Engineer: How does a small protein grip a site where greasy side chains, on strands and loops, lie among charged groups and exposed backbone? The target is a DUF1795 domain-containing protein from Megasphaera, and the binder is a 63-residue minibinder.

Target sequence: MKKMILAAALAASFITGAAAAETYHTYTDRENRFTLSLPDSFTVVTPLRREVKLAAVRPDGKVCTQISEEPWSDAEKKQGGNRLLNWQKSYLAALAKDAGISRLHHELTVLNGRQCLRISYTCTLPYGNDTLALYVERIIFTDGDKIITVMNSVEEKRKEAALPLFDTIAGSFFFY

Starting binder: MSKELFLKFKAVNPKSGNEYYIGISKENGKYSYYVDDKKGFIIAYKEDIDSLDDALKLAKKFV

Computed backbone of the complex, before any changes:
């Protein structure tokens, strides 16, 4: 049994006493060769961006998971060194310049035996006549010629309640 | 299973110039919308809307 499946089951059991536990199903995309545990409360919507292979939202509209896949450019493929670290340097530099980004954290780690970059931050966005603050986490992998990203987002004020959900989703993500 | 798109269009806030993509889906006589901002976030979503006009009005509030 995968370690993450056990962790997800234990997390669901822990929550039952105070609020309804989230239930999950295995989502499989055979064309793009990945699986994850997707909350039963999420609705899969047709992505509006070509690089996004899965877009799933909770009906209340602010908890979201997206899986994206993008090819490395020819220039990136020809660079020496670790492509993920090179990409990370550029990406973090861009985030550091964005006035709407705060509370940026990142680490290079291993998830399901694969090296990945975990990045989280708060992002402020226009939202009609108001502003929206989102907590965002991105888990980025590389697989041959492509960059694979798991992105989870939620209203910042609901972050703490969503973290177990995001840990289950990210921890279950598997590509082959 | 995903809901099929009924309409997809770009909307622009005329004051700020900010661009958004709006997707409208229809299933079982009900509508849903979502609003996808330029930075790649789905910032709004609602389902079980009775009419297309209502779905469009609601989605455009976020532009």

Analyst: Covering nonpolar surface releases water, but any polar group buried along the way needs a partner. Every structure and binding verdict here comes from computation, not experiment. Each step mutates the parent, meaning the best binder so far.

Engineer: What does Glu47Arg, in a binder loop, do?

Analyst: Predicted binding is essentially unchanged, so the parent stays. Glu47 rests against target Pro59, whereas arginine only grazes target Thr43, and binder Lys3 loses a backbone hydrogen bond to target Thr46. Neither charge seems preferred here.

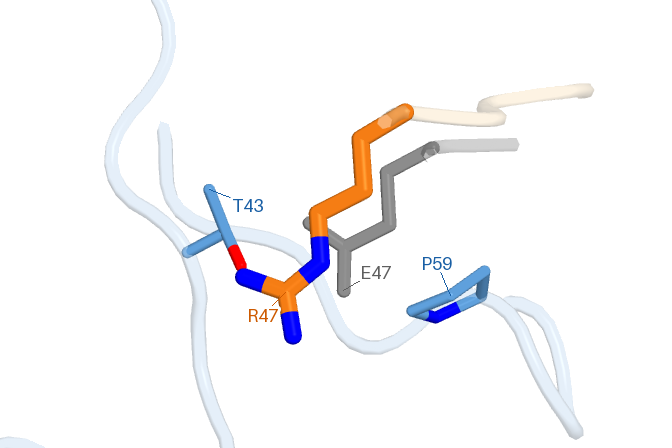
Glu47Arg near target Thr43 and Pro59, with the old side chain gray, the new one orange and target residues blue. The close-ups each come from a single predicted structure, whose polar contacts are dashed; the text counts only contacts that most of the models share.

Engineer: What about Tyr20Trp, Tyr21Phe and Ile43Lys, all on strands?

Analyst: The trio underperforms in silico and is dropped. Trp20 loses a faint touch on target Pro126, while Phe21 gains contact with target Leu48 and Arg49. Ile43 nestles against target Tyr127 and Leu132, but lysine leaves them for Leu125. A charge may suit that greasy patch poorly, though it isn't tested alone.

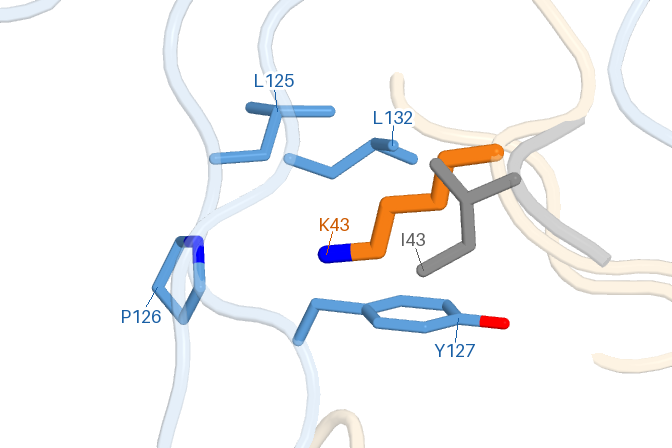
Ile43Lys with target Leu125, Pro126, Tyr127 and Leu132.

Engineer: And Lys39Val in a loop, with Phe62Tyr in the helix?

Analyst: That is a large predicted loss, with no reliable bound structure. In the parent, which stands, Lys39 forms a salt bridge with target Asp98 and lies along Leu125, while binder Phe62 meets target Tyr127. Valine cannot make that bridge, but either mutation could be responsible.

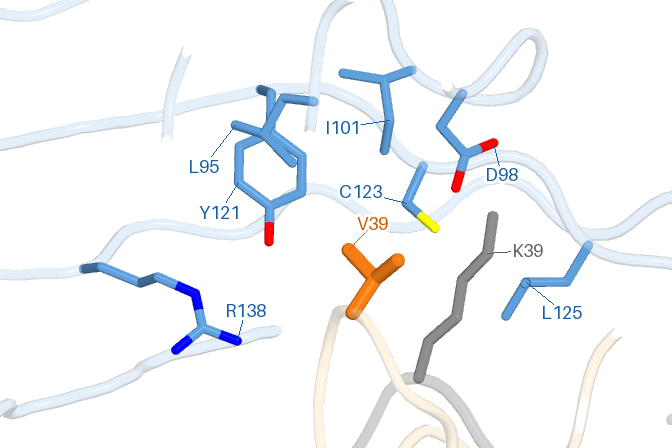
Lys39Val with target Asp98, Cys123 and Leu125.

Engineer: How does Lys8Val, on the first strand, fare with Lys39Ser?

Analyst: The pair is predicted to diminish binding sharply and is discarded. No dependable pose emerges. Lys8 normally leans on target Leu48, and serine lacks both the charge and the reach that Lys39 offers target Asp98. Two setbacks now share the removal of Lys39, which suggests it matters.

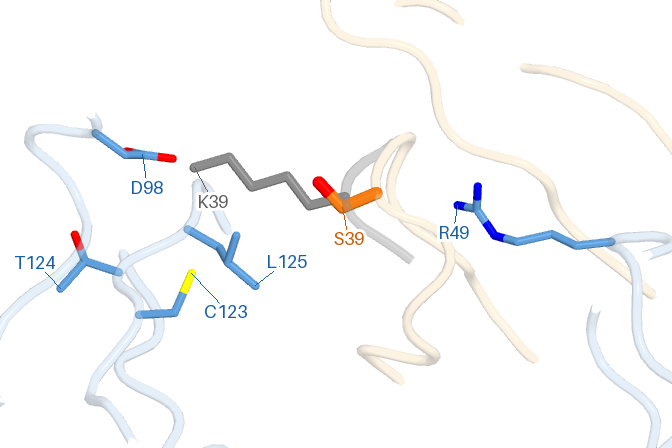
Lys39Ser, overlaid on the earlier design's pose, with target Asp98 and Leu125.

Engineer: Suppose we take Lys8Glu with Tyr34His, on the third strand?

Analyst: It draws level in silico, and the parent is kept. Glu8 trades target Leu48 for a salt bridge with Arg49. His34 keeps target Leu48 but gives up tyrosine's contact with Val45 and its hydrogen bond to the Thr46 backbone. The binder shifts, and its Asn18 replaces Lys39 as the partner of target Asp98. The exchanges may simply cancel.

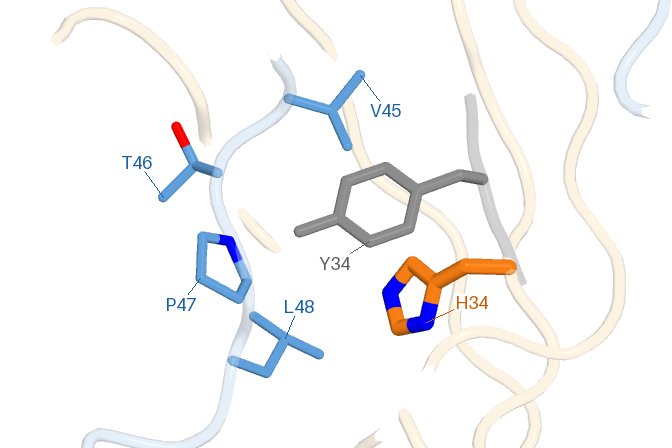
Tyr34His with target Val45, Thr46 and Leu48.

Engineer: What happens with Tyr34Phe alone?

Analyst: It underperforms the parent in silico and is not kept. The ring still covers target Val45 and Leu48, but without the hydroxyl, the hydrogen bond to the Thr46 backbone disappears. That bond probably helps, although the previous step shows that a shifted binder can manage without it.

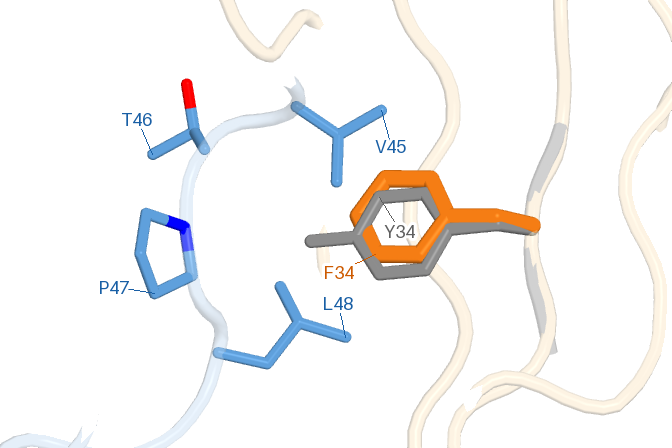
Tyr34Phe with target Val45, Thr46 and Leu48.

Engineer: Next, Asp36Val on the third strand, with Phe41Glu and Ile42Val in the following loop?

Analyst: They bring a steep predicted loss and are rejected. No credible complex forms. In the parent, Asp36 pairs with target Arg49, Ile42 touches target Val57 and Cys64, and Phe41 fills a pocket of target Cys123, Leu125, Leu134, Val136 and Met151. Burying a carboxylate there should be costly, making Glu41 my main suspect.

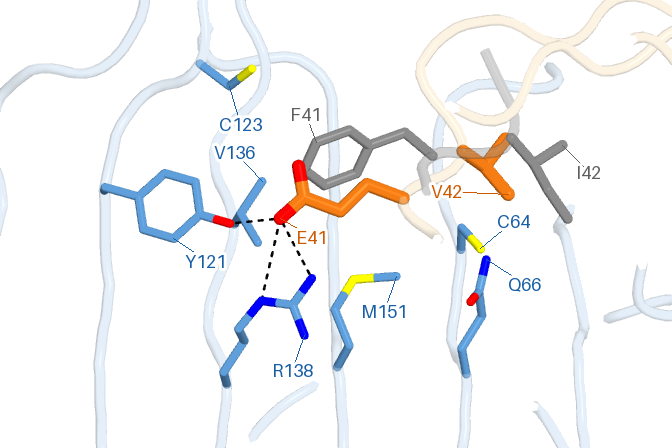
Phe41Glu and Ile42Val with target Cys64, Cys123, Val136 and Met151.

Engineer: How about Lys8Glu with Tyr45Phe, on the fourth strand, and Glu47Pro?

Analyst: This set is predicted to diminish binding, so the parent remains. The pose moves, and Glu8 leaves target Leu48 without finding a steady partner. Phe45 holds target Val45 and Val57 but loses Thr43 and Pro59, while Pro47 meets target Val57 and Pro59. With so much rearranged, no single cause stands out.

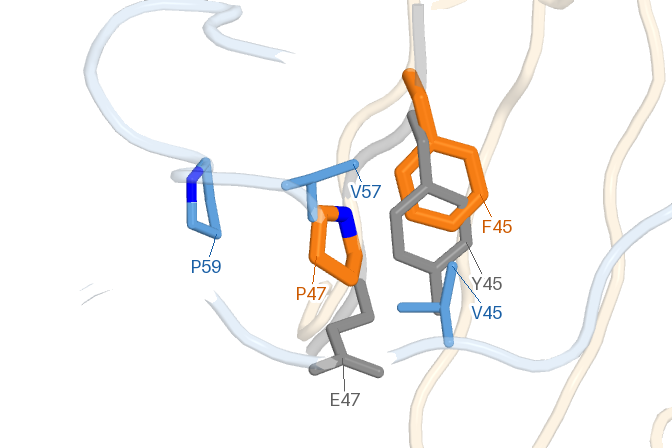
Tyr45Phe and Glu47Pro with target Val45, Val57 and Pro59, the old binder overlaid on the new pose.

Engineer: And Phe62Tyr by itself?

Analyst: It outperforms in silico and becomes the parent. Either ring lies against target Tyr127, so the contacts don't explain the gain. The result does point to Lys39Val as the likelier culprit when those two were combined.

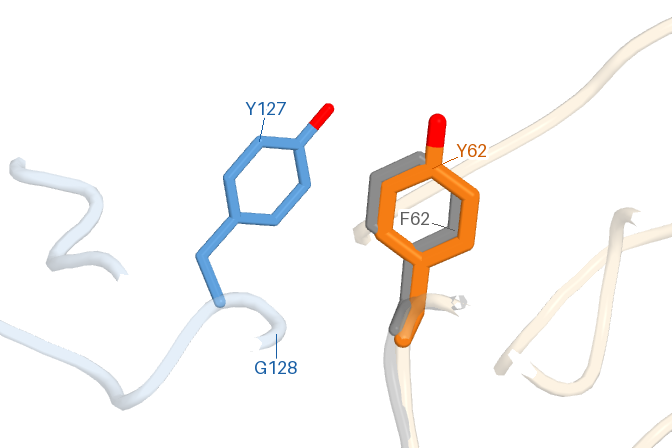
Phe62Tyr with target Tyr127 and Gly128.

Engineer: What do Tyr21Gln and Tyr34His do on that background?

Analyst: They give a predicted gain, and both carry forward. Gln21 keeps tyrosine's contact with target Leu48. His34 now retains target Val45, Leu48 and the Thr46 backbone hydrogen bond, which its ring can donate as phenylalanine's cannot, but drops a bond to the Leu48 backbone. Binder Asp36 exchanges its bridge to target Arg49 for contact with Leu48. These changes don't clearly account for the improvement.

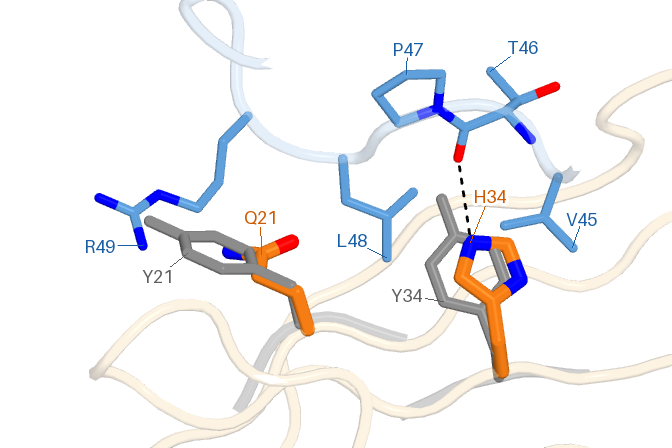
Tyr34His and Tyr21Gln with target Val45, Thr46, Leu48 and Arg49.

Engineer: Then Lys3Leu, near the N-terminus, with Tyr45Phe and Glu47Arg?

Analyst: Together they are predicted to boost binding, making a new parent. Leu3 keeps lysine's contact with target Thr43 and adds backbone hydrogen bonds to Val44 and Thr46. Phe45 extends beyond target Val45, Val57 and Pro59 to Thr43 and Arg58. Arg47 stays on target Pro59 and hydrogen-bonds to Thr43. This stretch appears better covered, though Arg47 alone was neutral earlier and the credit cannot be divided.

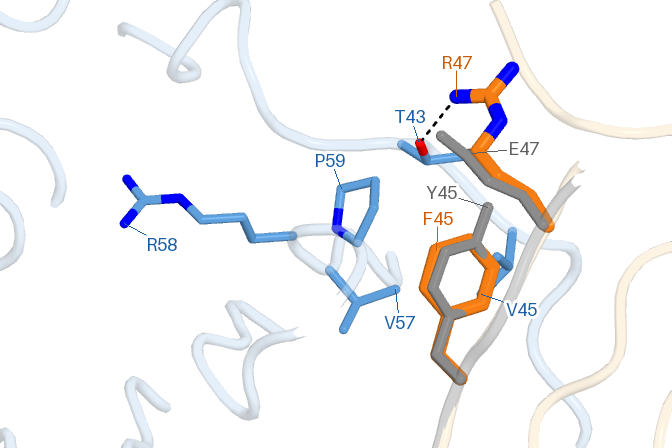
Tyr45Phe and Glu47Arg with target Thr43, Val45, Val57, Arg58 and Pro59.

Engineer: Where do Leu3Val, Asp37Glu, Phe41Tyr and Tyr62Phe lead?

Analyst: To a large predicted loss, so none is kept. Val3 loses target Thr43 and the Val44 backbone bond. Glu37 settles against target Leu125, and Phe62 still meets target Tyr127. Tyr41 hydrogen-bonds to target Arg138 and touches Gln66, but keeps only Met151 of the original pocket. Its hydroxyl may draw the ring away from that nonpolar lining.

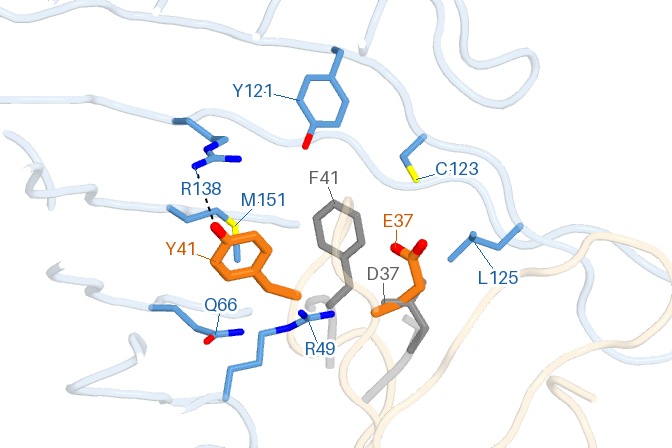
Phe41Tyr and Asp37Glu with target Gln66, Leu125, Arg138 and Met151.

Engineer: What of Ser2Leu, Asp37Ser, Arg47Asp and Tyr62Phe?

Analyst: That variant underperforms in silico and is set aside. Leu2 adds target Val45 to serine's contact with Val44, Ser37 grazes target Arg49 instead of Leu125, and Phe62 stays on target Tyr127. The short Asp47 loses target Pro59 and the Thr43 hydrogen bond, which could outweigh the added nonpolar contact.

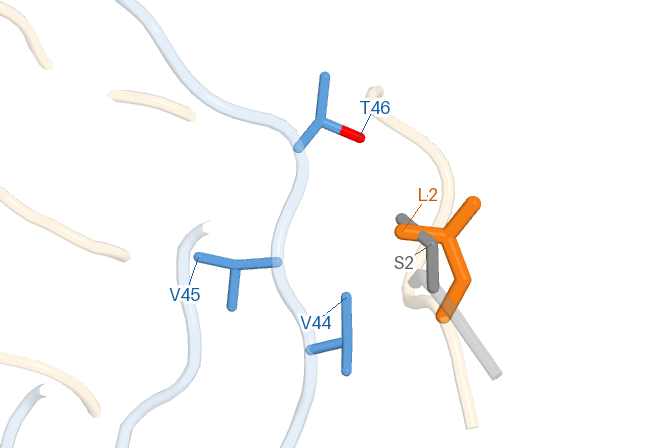
Ser2Leu with target Val44, Val45 and Thr46.

Engineer: And Gln21Ile, Phe41Leu and Phe45Tyr?

Analyst: They are predicted to diminish binding greatly, and the parent holds. Ile21 still touches target Leu48. Leu41 remains in the pocket but misses target Leu125, Tyr45 loses target Arg58, and binder Leu3 lets go of target Thr43 and Val44. Leucine may be greasy enough yet too small for the pocket, although the other mutations cloud that reading.

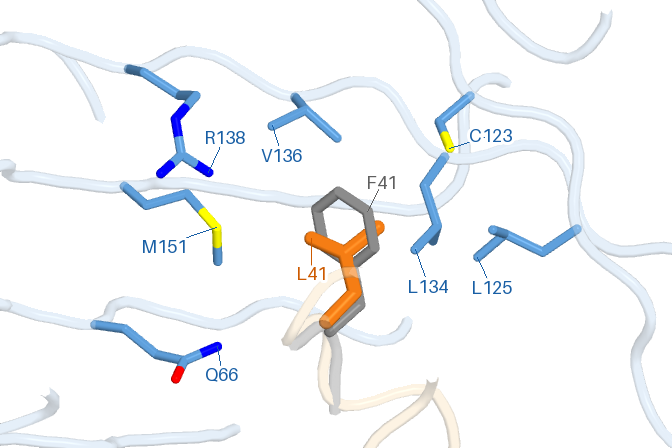
Phe41Leu with target Cys123, Leu125, Leu134, Val136 and Met151.

Engineer: What if Phe41Leu comes with Ser2Met and Asp36Lys?

Analyst: The variant underperforms severely in silico and is dropped. Its placement is too uncertain to read contacts from. In the parent, Ser2 touches target Val44 and Asp36 touches target Leu48. Lys36 might be repelled by nearby target Arg49, and the pocket again lacks its phenylalanine.

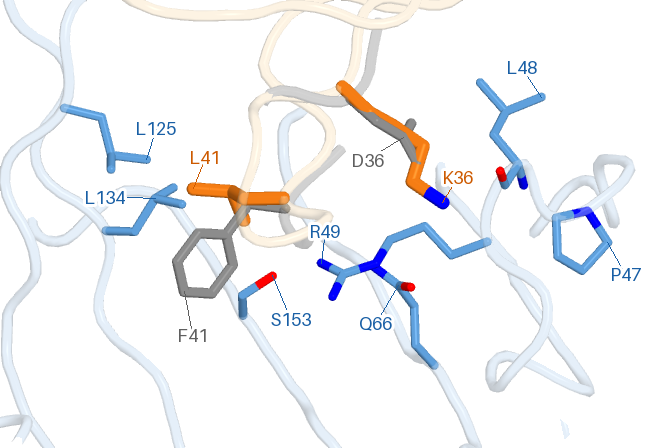
Phe41Leu and Asp36Lys, overlaid on the earlier design's pose, with target Leu48, Arg49, Leu125 and Leu134.

Engineer: How do Asn18Gly, on the second strand, Asp36Phe and Ile42Leu come out?

Analyst: As a heavy predicted loss, leaving the parent in place. Gly18 gives up a slight touch on target Pro126. Phe36 leaves target Leu48 for Cys64 and Gln66, while Leu42 adds target Val57 and Lys62 to Cys64. Binder Ile43 loses target Leu132, and binder Leu3 its bond to target Thr46. The bulky ring may crowd the neighboring loop, and glycine could loosen its strand.

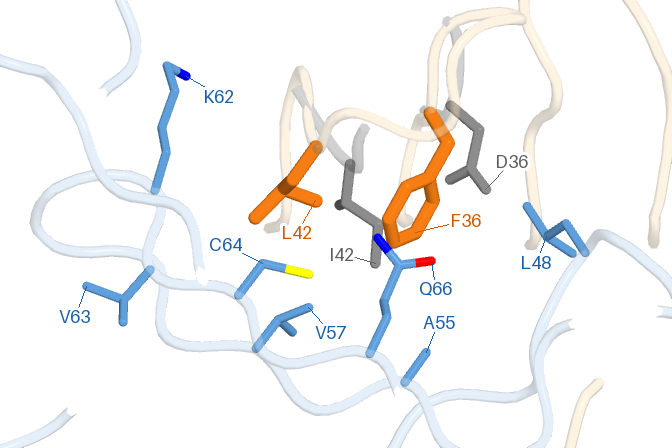
Ile42Leu and Asp36Phe with target Leu48, Val57, Lys62, Cys64 and Gln66.

Engineer: What does Ser2Glu do alone?

Analyst: It makes no real difference to predicted binding and is not adopted. Glutamate touches target Val44 as serine does. Binder Met1 gains a backbone hydrogen bond to that valine, apparently without net benefit.

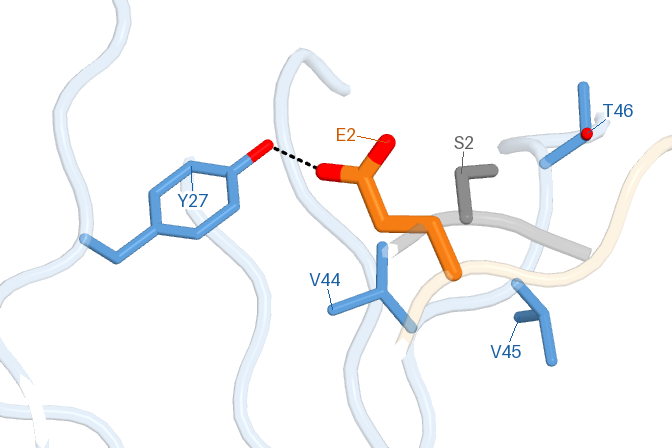
Ser2Glu with target Val44, Val45 and Thr46.

Engineer: And Ser2Glu with Asp36Val, plus Leu58Gln and Tyr62Phe in the helix?

Analyst: This combination outperforms the parent in silico and replaces it. Glu2 and Phe62 keep their target partners, Val44 and Tyr127, and position 58 has no steady contact before or after. Val36 touches target Arg49 as well as Leu48. Binder Met1 and Lys38 gain backbone hydrogen bonds to target Val44 and Arg49, while binder Leu3 loses its bond to target Thr46 and binder Leu5 leaves target Leu48. Valine suits strands and leucine neighbors, so it may contribute, but it isn't isolated.

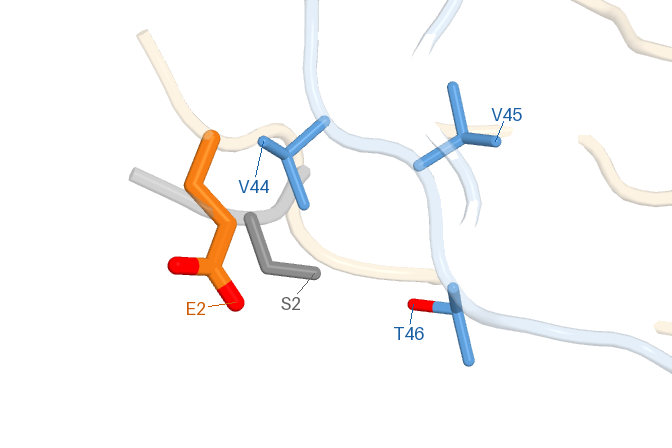
Ser2Glu, from the combined variant, with target Val44, Val45 and Thr46.

Engineer: Which design comes out best overall?

Analyst: That one, with a confidently modelled interface and a large predicted gain over the start. It carries Ser2Glu, Lys3Leu, Tyr21Gln, Tyr34His, Asp36Val, Tyr45Phe, Glu47Arg and Leu58Gln, with position 62 back to phenylalanine.

Final binder: MELELFLKFKAVNPKSGNEYQIGISKENGKYSYHVVDKKGFIIAFKRDIDSLDDALKQAKKFV

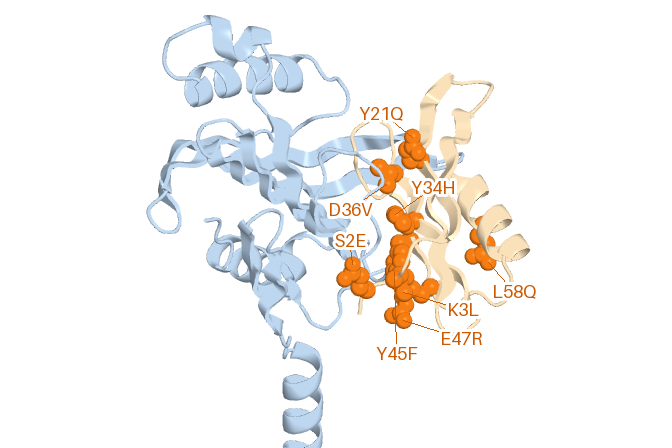
The final complex, with the target pale blue, the binder pale orange and side chains that differ from the start as orange spheres.

Engineer: So what does this target want from a binder?

Analyst: The predictions favor Phe41 in the nonpolar pocket around target Leu134, Val136 and Met151, and Lys39 reaching target Asp98. Every variant replacing either does far worse, though always with other mutations present. They also favor Ile42 on target Cys64, Ile43 against target Tyr127 and Leu132, and an aromatic ring at 62 beside Tyr127.

Elsewhere, the preferred designs have Phe45 over target Val45, Val57 and Pro59, Arg47 bonding to target Thr43, and an N-terminus paired with the target Val44 backbone. Around target Leu48, the models favor a ring at 34 that can donate a hydrogen bond to the Thr46 backbone, and a compact residue such as valine at 36.

The predictions argue against phenylalanine at 34 and, less directly, against a charged, hydroxylated or smaller side chain at 41, short residues at 39, lysine at 43, and lysine or phenylalanine at 36.